The site on this anti-sigma factor antagonist from Alphaproteobacteria poses a mixed chemical problem. Its helices and loops set leucines and a phenylalanine among serines and charged side chains, so a binder must cover greasy surface without stranding polar groups away from water.

The target sequence is MDIERLEIDGVSVAAPVGRVDSNTARELETVLVPLFDEAKAIAVDFERLTYISSAGLRVVLIAAKLSKAKNVPLALSGLSQPVREVFQISGFAKLFAIHDNRAQAVAALAKS

The starting binder, a nanobody, is EVQLVESGGGLVQAGGSLRLSCAASGFIYGILFMDWYRQAPGKQRVVVASIDSDGITDYSNSVKGRFTISRDNAKNTVYLQMNSLKPEDTAVYYCAAVARTSPEYESESYWGQGTQVTVSS

A model of the two together, with the target as the first chain:
Amino acid sequence: MDIERLEIDGVSVAAPVGRVDSNTARELETVLVPLFDEAKAIAVDFERLTYISSAGLRVVLIAAKLSKAKNVPLALSGLSQPVREVFQISGFAKLFAIHDNRAQAVAALAKS
Amino acid sequence: EVQLVESGGGLVQAGGSLRLSCAASGFIYGILFMDWYRQAPGKQRVVVASIDSDGITDYSNSVKGRFTISRDNAKNTVYLQMNSLKPEDTAVYYCAAVARTSPEYESESYWGQGTQVTVSS
């Protein structure tokens, strides 16, 4: 799985491409978790994400809890309709600031 | 009290089969998804199989075609049928769940105590 990494306006951006499933969830975790020790704010852009399993949702939950524990703002963006439905059914939609696109997520995080 | 209890581990010869069970109790607001993880000696804990509330399954490549996850919603129990076992499948197997903790959207992760699976050559 490819994960695009960049920094925009002081915000660390991670953008996974393809599927977060039982085979790739650990790759996403190994990218996201260390960011909570280095970054001022984190945006995860799911625009290129086509699928997320329960293993992937567990990684996202870990990130949410680290965001609160370490006081590092976290926002999500670019959820496709199928992924958005998974977030809604799972109750995750209320755990996060979710934006339509990367630019909006970065802008919101840069102001805090 | 919320509990996940694994059973069915043990010692088995290579090529053999085991069936793991995980009984969930004390979950009031529903279980969103359940998984099996394993941790081999000196390794990190990794997911091997997942099942969501709709019965959609997902497997790691190392077990696909050999392991089958299934769920009995009436019993709040998840199973892992492990066939064609190999020595590299030796690990502690953990049941995991994400479940709601309130009538609203709060959720938490839960882990069982683990069950040892040992596959001898």

Numbering runs sequentially along each chain, without an antibody scheme. All mutations are in the binder, whose binding loops are CDR1, CDR2 and CDR3. The structures and effects on binding are computed, so treat them as plausible estimates rather than measurements.

The first trial is I56V in CDR2, where isoleucine only grazes target Y51. Does it tighten or loosen the modelled complex? Neither, so the start remains the working design. Valine makes no lasting contact, although binder S107 now meets target L61. The missing methyl group probably contributes little.

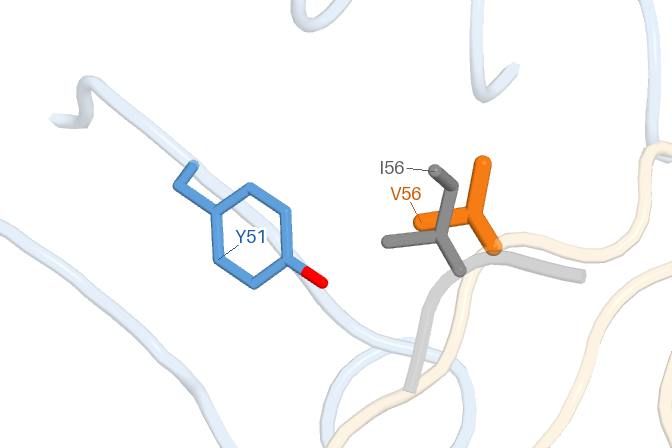
I56V near target Y51, with the old side chain gray, the new one orange and target residues blue. Here and below, any dashes link polar atoms that lie close in one sampled model; the discussion ignores those that don't recur across predictions.

In CDR1, F33 rests against target S54 and L57. Is F33I predicted to improve on the working design? No, it is a step backward. The variant cannot be placed confidently on the target, so its contacts are unknown. A shorter, branched side chain may fail to fill the ring's space.

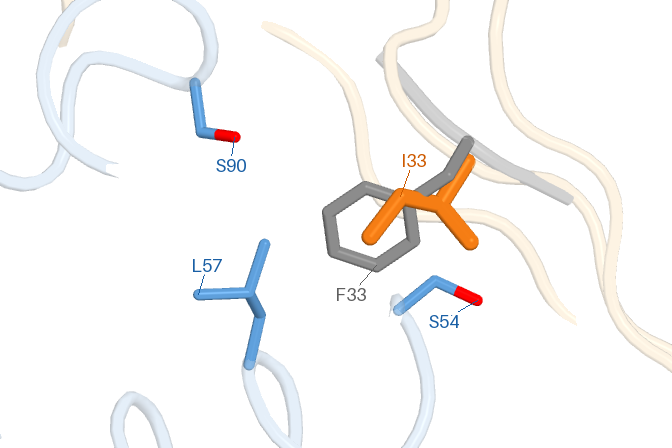
F33I overlaid on the earlier design's pose, with target S54, L57 and S90.

S50 in CDR2 lightly brushes target S22, S54 and A55. What is the net effect of S50Y on predicted binding? A net loss. No reliable binding arrangement emerges, and tyrosine may simply be too large for the gap that serine occupies.

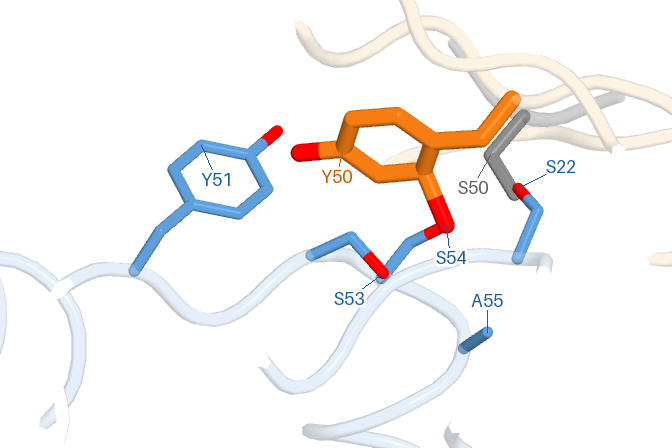
S50Y among target S22, Y51, S53, S54 and A55.

E106 in CDR3 has no stable partner on the target. Does E106P tighten or loosen the modelled complex? It tightens it, and the mutation is kept. Proline lies against target G91 and L95. Binder S107 gains a backbone-to-backbone hydrogen bond with target S90, which binder R100 now also leans on. Binder D58 settles against target S22, while binder Y105 leaves target K94. Proline plausibly supplies nonpolar surface while steadying the loop.

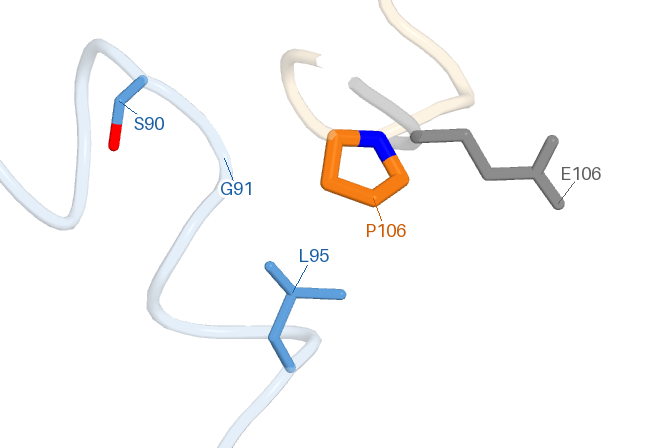
E106P beside target S90, G91 and L95.

Nearby, the backbone of binder E104 hydrogen-bonds to target K94. Is E104D expected to be an improvement? No, it is roughly equal and is set aside. Aspartate hardly reaches that lysine, which suggests that the bond matters little.

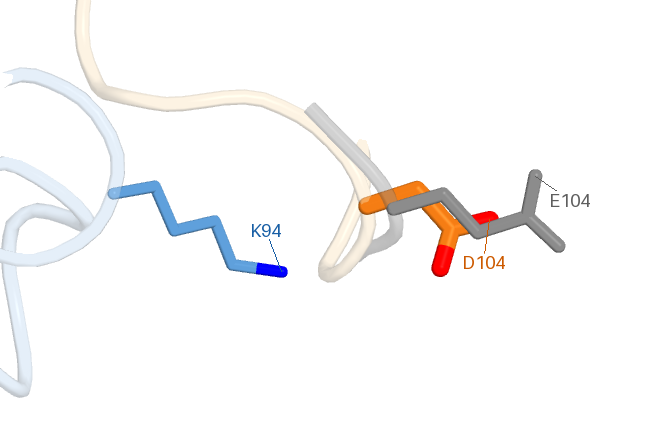
E104D beside target K94.

Binder D58 in CDR2 presses against target S22 and hydrogen-bonds to its side chain and backbone, but lies near the like charge of target D21. What does D58H do to predicted binding? It brings a net loss. Histidine instead touches and hydrogen-bonds to target Y51. Losing the serine bonds apparently outweighs both the new contact and any relief from repulsion.

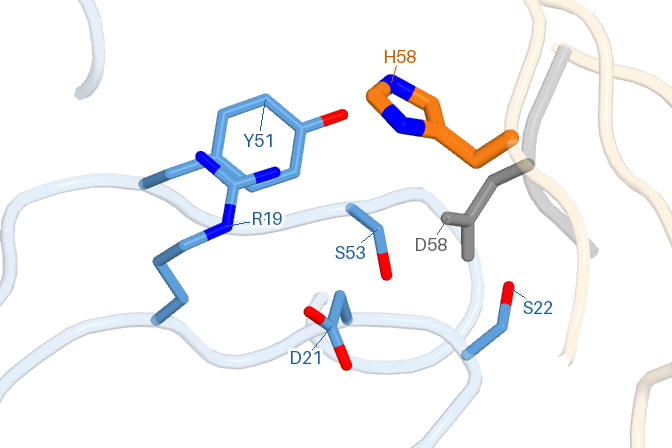
D58H with target R19, D21, S22, Y51 and S53.

Y59 in CDR2 hydrogen-bonds through its backbone to target N23. Is the modelled complex tighter or looser with Y59F? Neither, and tyrosine stays. Phenylalanine keeps the same bond, which does not need the side-chain hydroxyl.

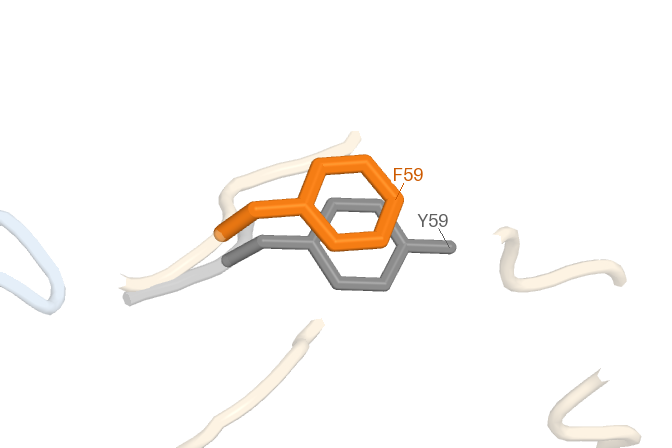
Y59F, with no target residue close enough to be drawn.

Binder P106 sits against target G91 and L95. Is P106W predicted to improve on it? No, the two are about level, and proline stays. Tryptophan covers the same residues. Since such different shapes fare alike, nonpolar contact may matter more here than proline's rigidity.

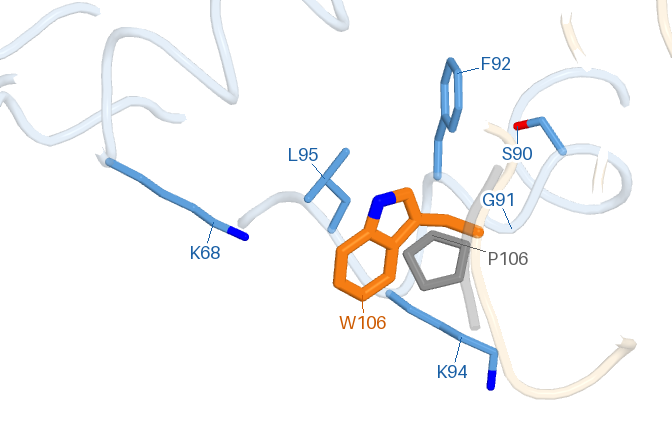
P106W with nearby target residues, including G91, F92, K94 and L95.

In the working design, V98 of CDR3 leans on target R58. What is the net effect of V98L? A gain in predicted binding, so leucine is carried forward. It packs against target L57, while binder D58 and S107 lose their packing with target S22 and F92, respectively. The longer side chain probably reaches the hydrophobic patch more easily.

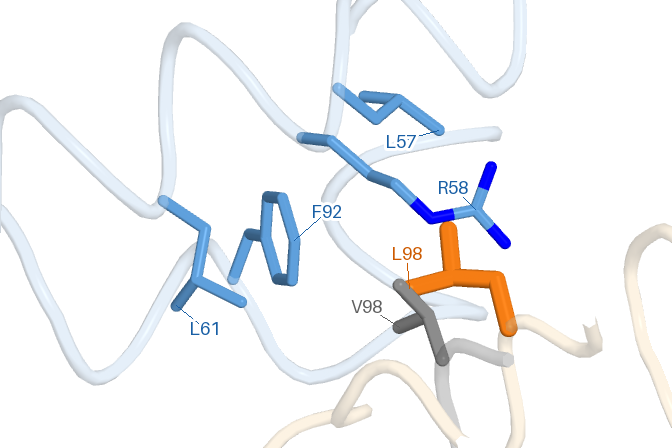
V98L among target L57, R58, L61 and F92.

S109 in CDR3 hydrogen-bonds to target R58. Does S109E tighten or loosen the computed complex? It leaves it much the same and is not kept. Glutamate forms a salt bridge with target R58 and packs against it and target L61. Binder D58 regains its packing with target S22, but binder Y37 and S50 lose hydrogen bonds to target R58 and S54, respectively. The gains and losses may cancel.

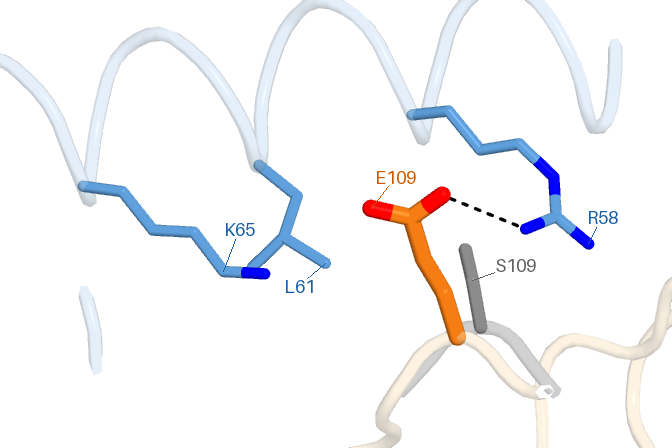
S109E with target R58, L61 and K65.

S107 in CDR3 nestles against target S90, hydrogen-bonding to that residue's backbone through both its own backbone and its hydroxyl. Is S107E a predicted improvement? No, a step backward. The packing and backbone bond survive, and binder D58 again rests on target S22, but the side-chain bond goes. A long, charged group may be awkward this close to the target.

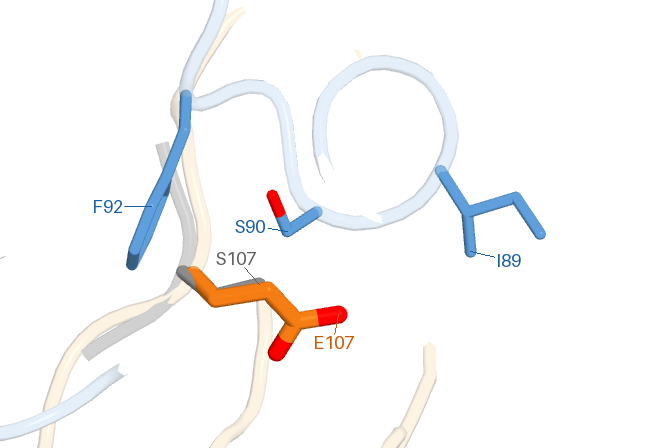
S107E beside target I89, S90 and F92.

D35 in CDR1 makes a hydrogen bond to target S54 and a salt bridge with target R58. How does predicted binding change with D35L? It suffers a large loss, and no dependable placement on the target is found. Leucine can make neither interaction, so it probably leaves polar target groups covered but unpartnered.

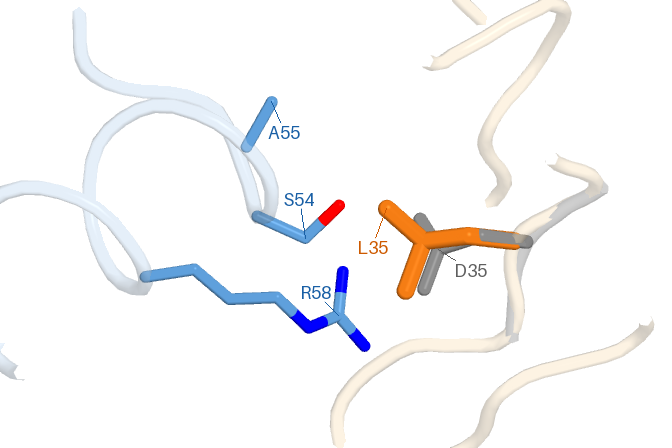
D35L overlaid on the earlier design's pose, with target S54, A55 and R58.

S107A removes the binder hydroxyl that bonds to the backbone of target S90. Does it tighten or loosen the modelled complex? It tightens it and joins the working design. Alanine keeps the packing and backbone bond with target S90. Binder D58 regains its packing with target S22, but it does so with S107E too. Comparing all three residues suggests that the position suits a small side chain with no polar group to bury.

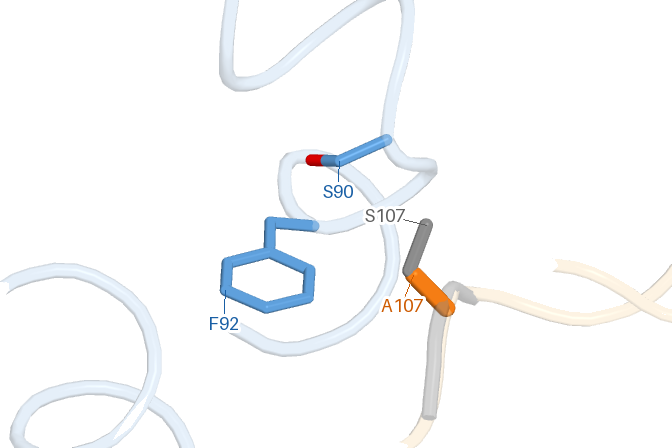
S107A beside target S90 and F92.

Binder D54 in CDR2 makes no consistent contact with the target. Is the charge reversal D54K expected to be an improvement? No, it is about equal and is dropped. Lysine finds no partner either, so the position probably faces solvent.

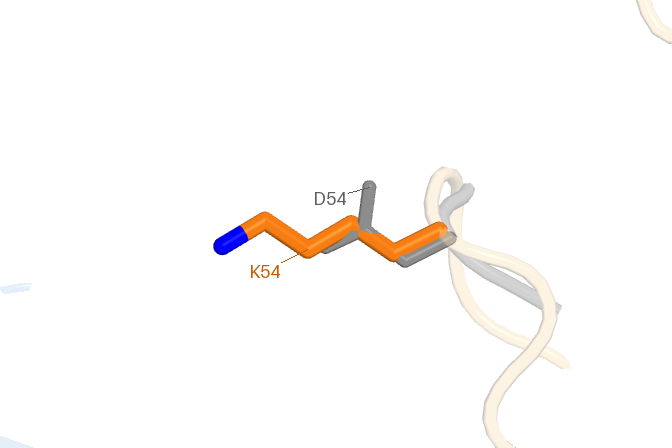
D54K, with no target residue near enough to appear.

R100 in CDR3 hydrogen-bonds to the backbone of target I89 and lies against target S90, close to the like charge of target K94. What is the net effect of R100N? A loss in predicted binding. Asparagine holds no steady contact, although the backbone of binder E104 bonds to target K94. The new side chain is probably too short to replace arginine.

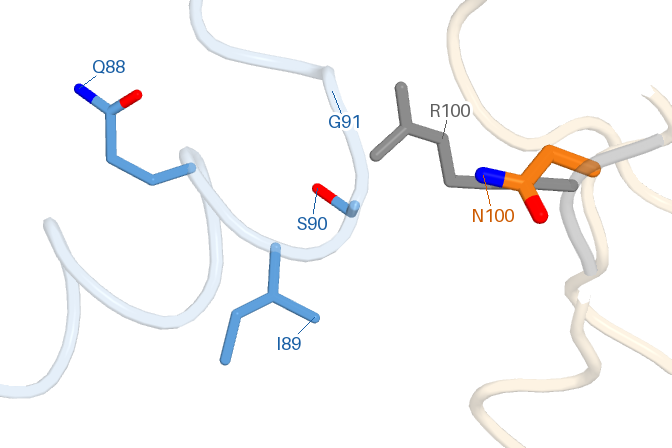
R100N near target Q88, I89, S90 and G91.

F33M puts a flexible chain in place of the binder ring that covers target S54 and L57. Does the modelled complex tighten or loosen? It loosens. Methionine keeps both contacts and adds target S53, and binder D58 meets target D21, so the contacts alone do not explain the loss. Together with F33I, it suggests a preference for the broad, flat ring.

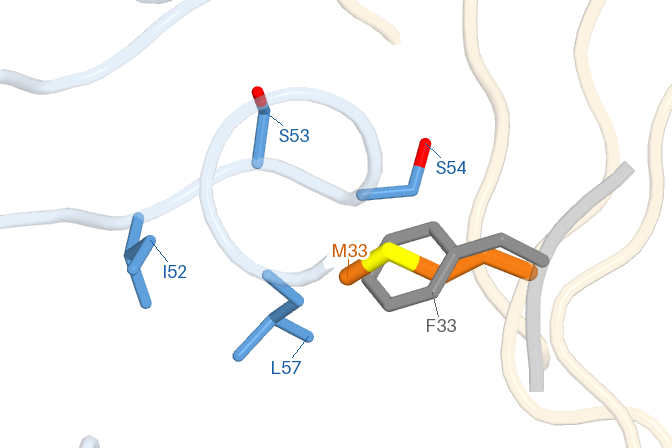
F33M with target I52, S53, S54 and L57.

R100F replaces the binder arginine that reaches the backbone of target I89 and rests on target S90. Is it predicted to improve the working design? No, it is a setback. Phenylalanine still touches target S90 but cannot form the hydrogen bond. Binder D58 and A107 lose packing with target S22 and S90, respectively, while binder Q44 gains packing with target R26. Both replacements at this position point to the value of arginine's hydrogen bond.

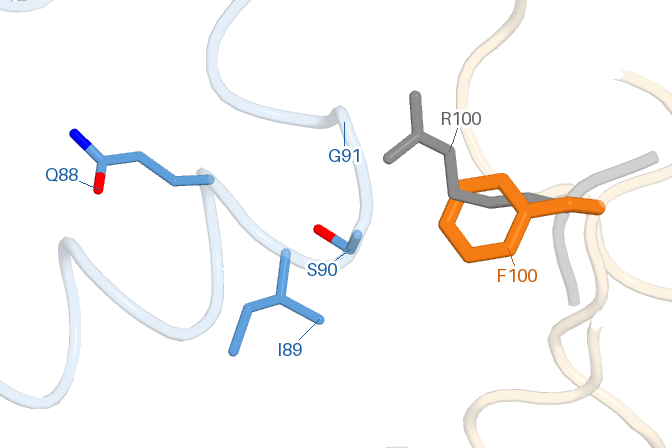
R100F near target Q88, I89, S90 and G91.

Binder L98 now contacts target L57 and F92. What does L98I do to predicted binding? It has no clear net effect, so leucine stays. Isoleucine meets target S54, L57 and R58, and binder F33, A107 and S109 gain packing with target S53, F92 and R58, respectively. Either isomer seems able to fill this space.

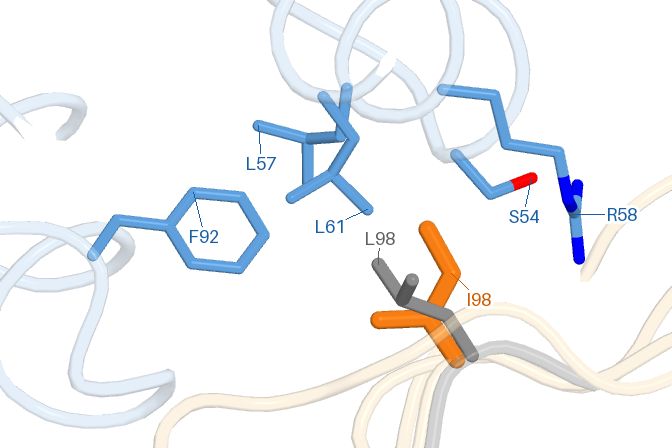
L98I among target S54, L57, R58, L61 and F92.

The backbone of A97 in CDR3 hydrogen-bonds to target R58. Does A97S tighten or loosen the computed complex? Neither, and alanine is retained. Serine preserves the bond, and its hydroxyl appears to add nothing.

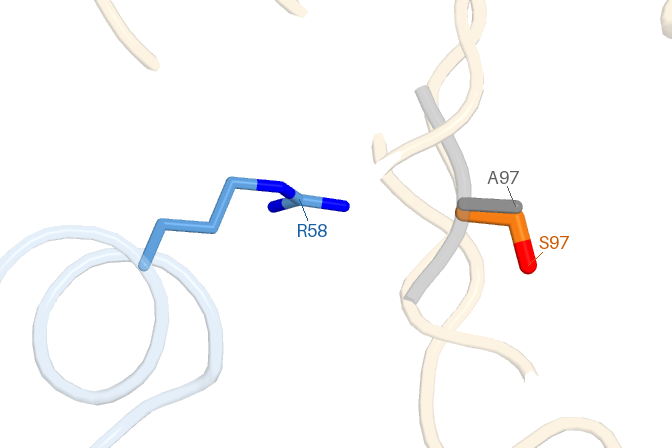
A97S beside target R58.

The best design overall carries E106P, V98L and S107A. Its predicted binding is far better than that of the start, and its interface is modelled with moderate confidence.

Its sequence is EVQLVESGGGLVQAGGSLRLSCAASGFIYGILFMDWYRQAPGKQRVVVASIDSDGITDYSNSVKGRFTISRDNAKNTVYLQMNSLKPEDTAVYYCAALARTSPEYPAESYWGQGTQVTVSS

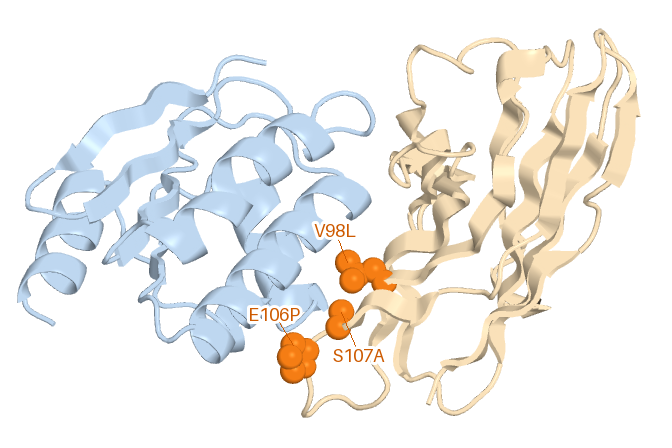
The final complex, with the target pale blue, the binder pale orange and side chains that differ from the start as orange spheres.

The predictions favor a binder that pairs the target's polar groups while covering its hydrophobic patches. On the polar side, they favor aspartate at binder position 35 for target S54 and R58, aspartate at 58 for target S22, and arginine at 100 for the backbone of target I89. The last two are preferred despite like charges nearby.

For packing, they favor phenylalanine at binder position 33 and leucine or isoleucine at 98, both against target L57. Proline or tryptophan suits 106, over target G91 and L95, and alanine suits 107, where the binder backbone bonds to target S90. The mutations tried at binder positions 54, 56, 59, 97, 104 and 109 make little difference. The predictions argue against a bulky ring at 50, a long acidic side chain at 107, giving up the ring at 33 and, above all, a hydrophobic replacement for the aspartate at 35.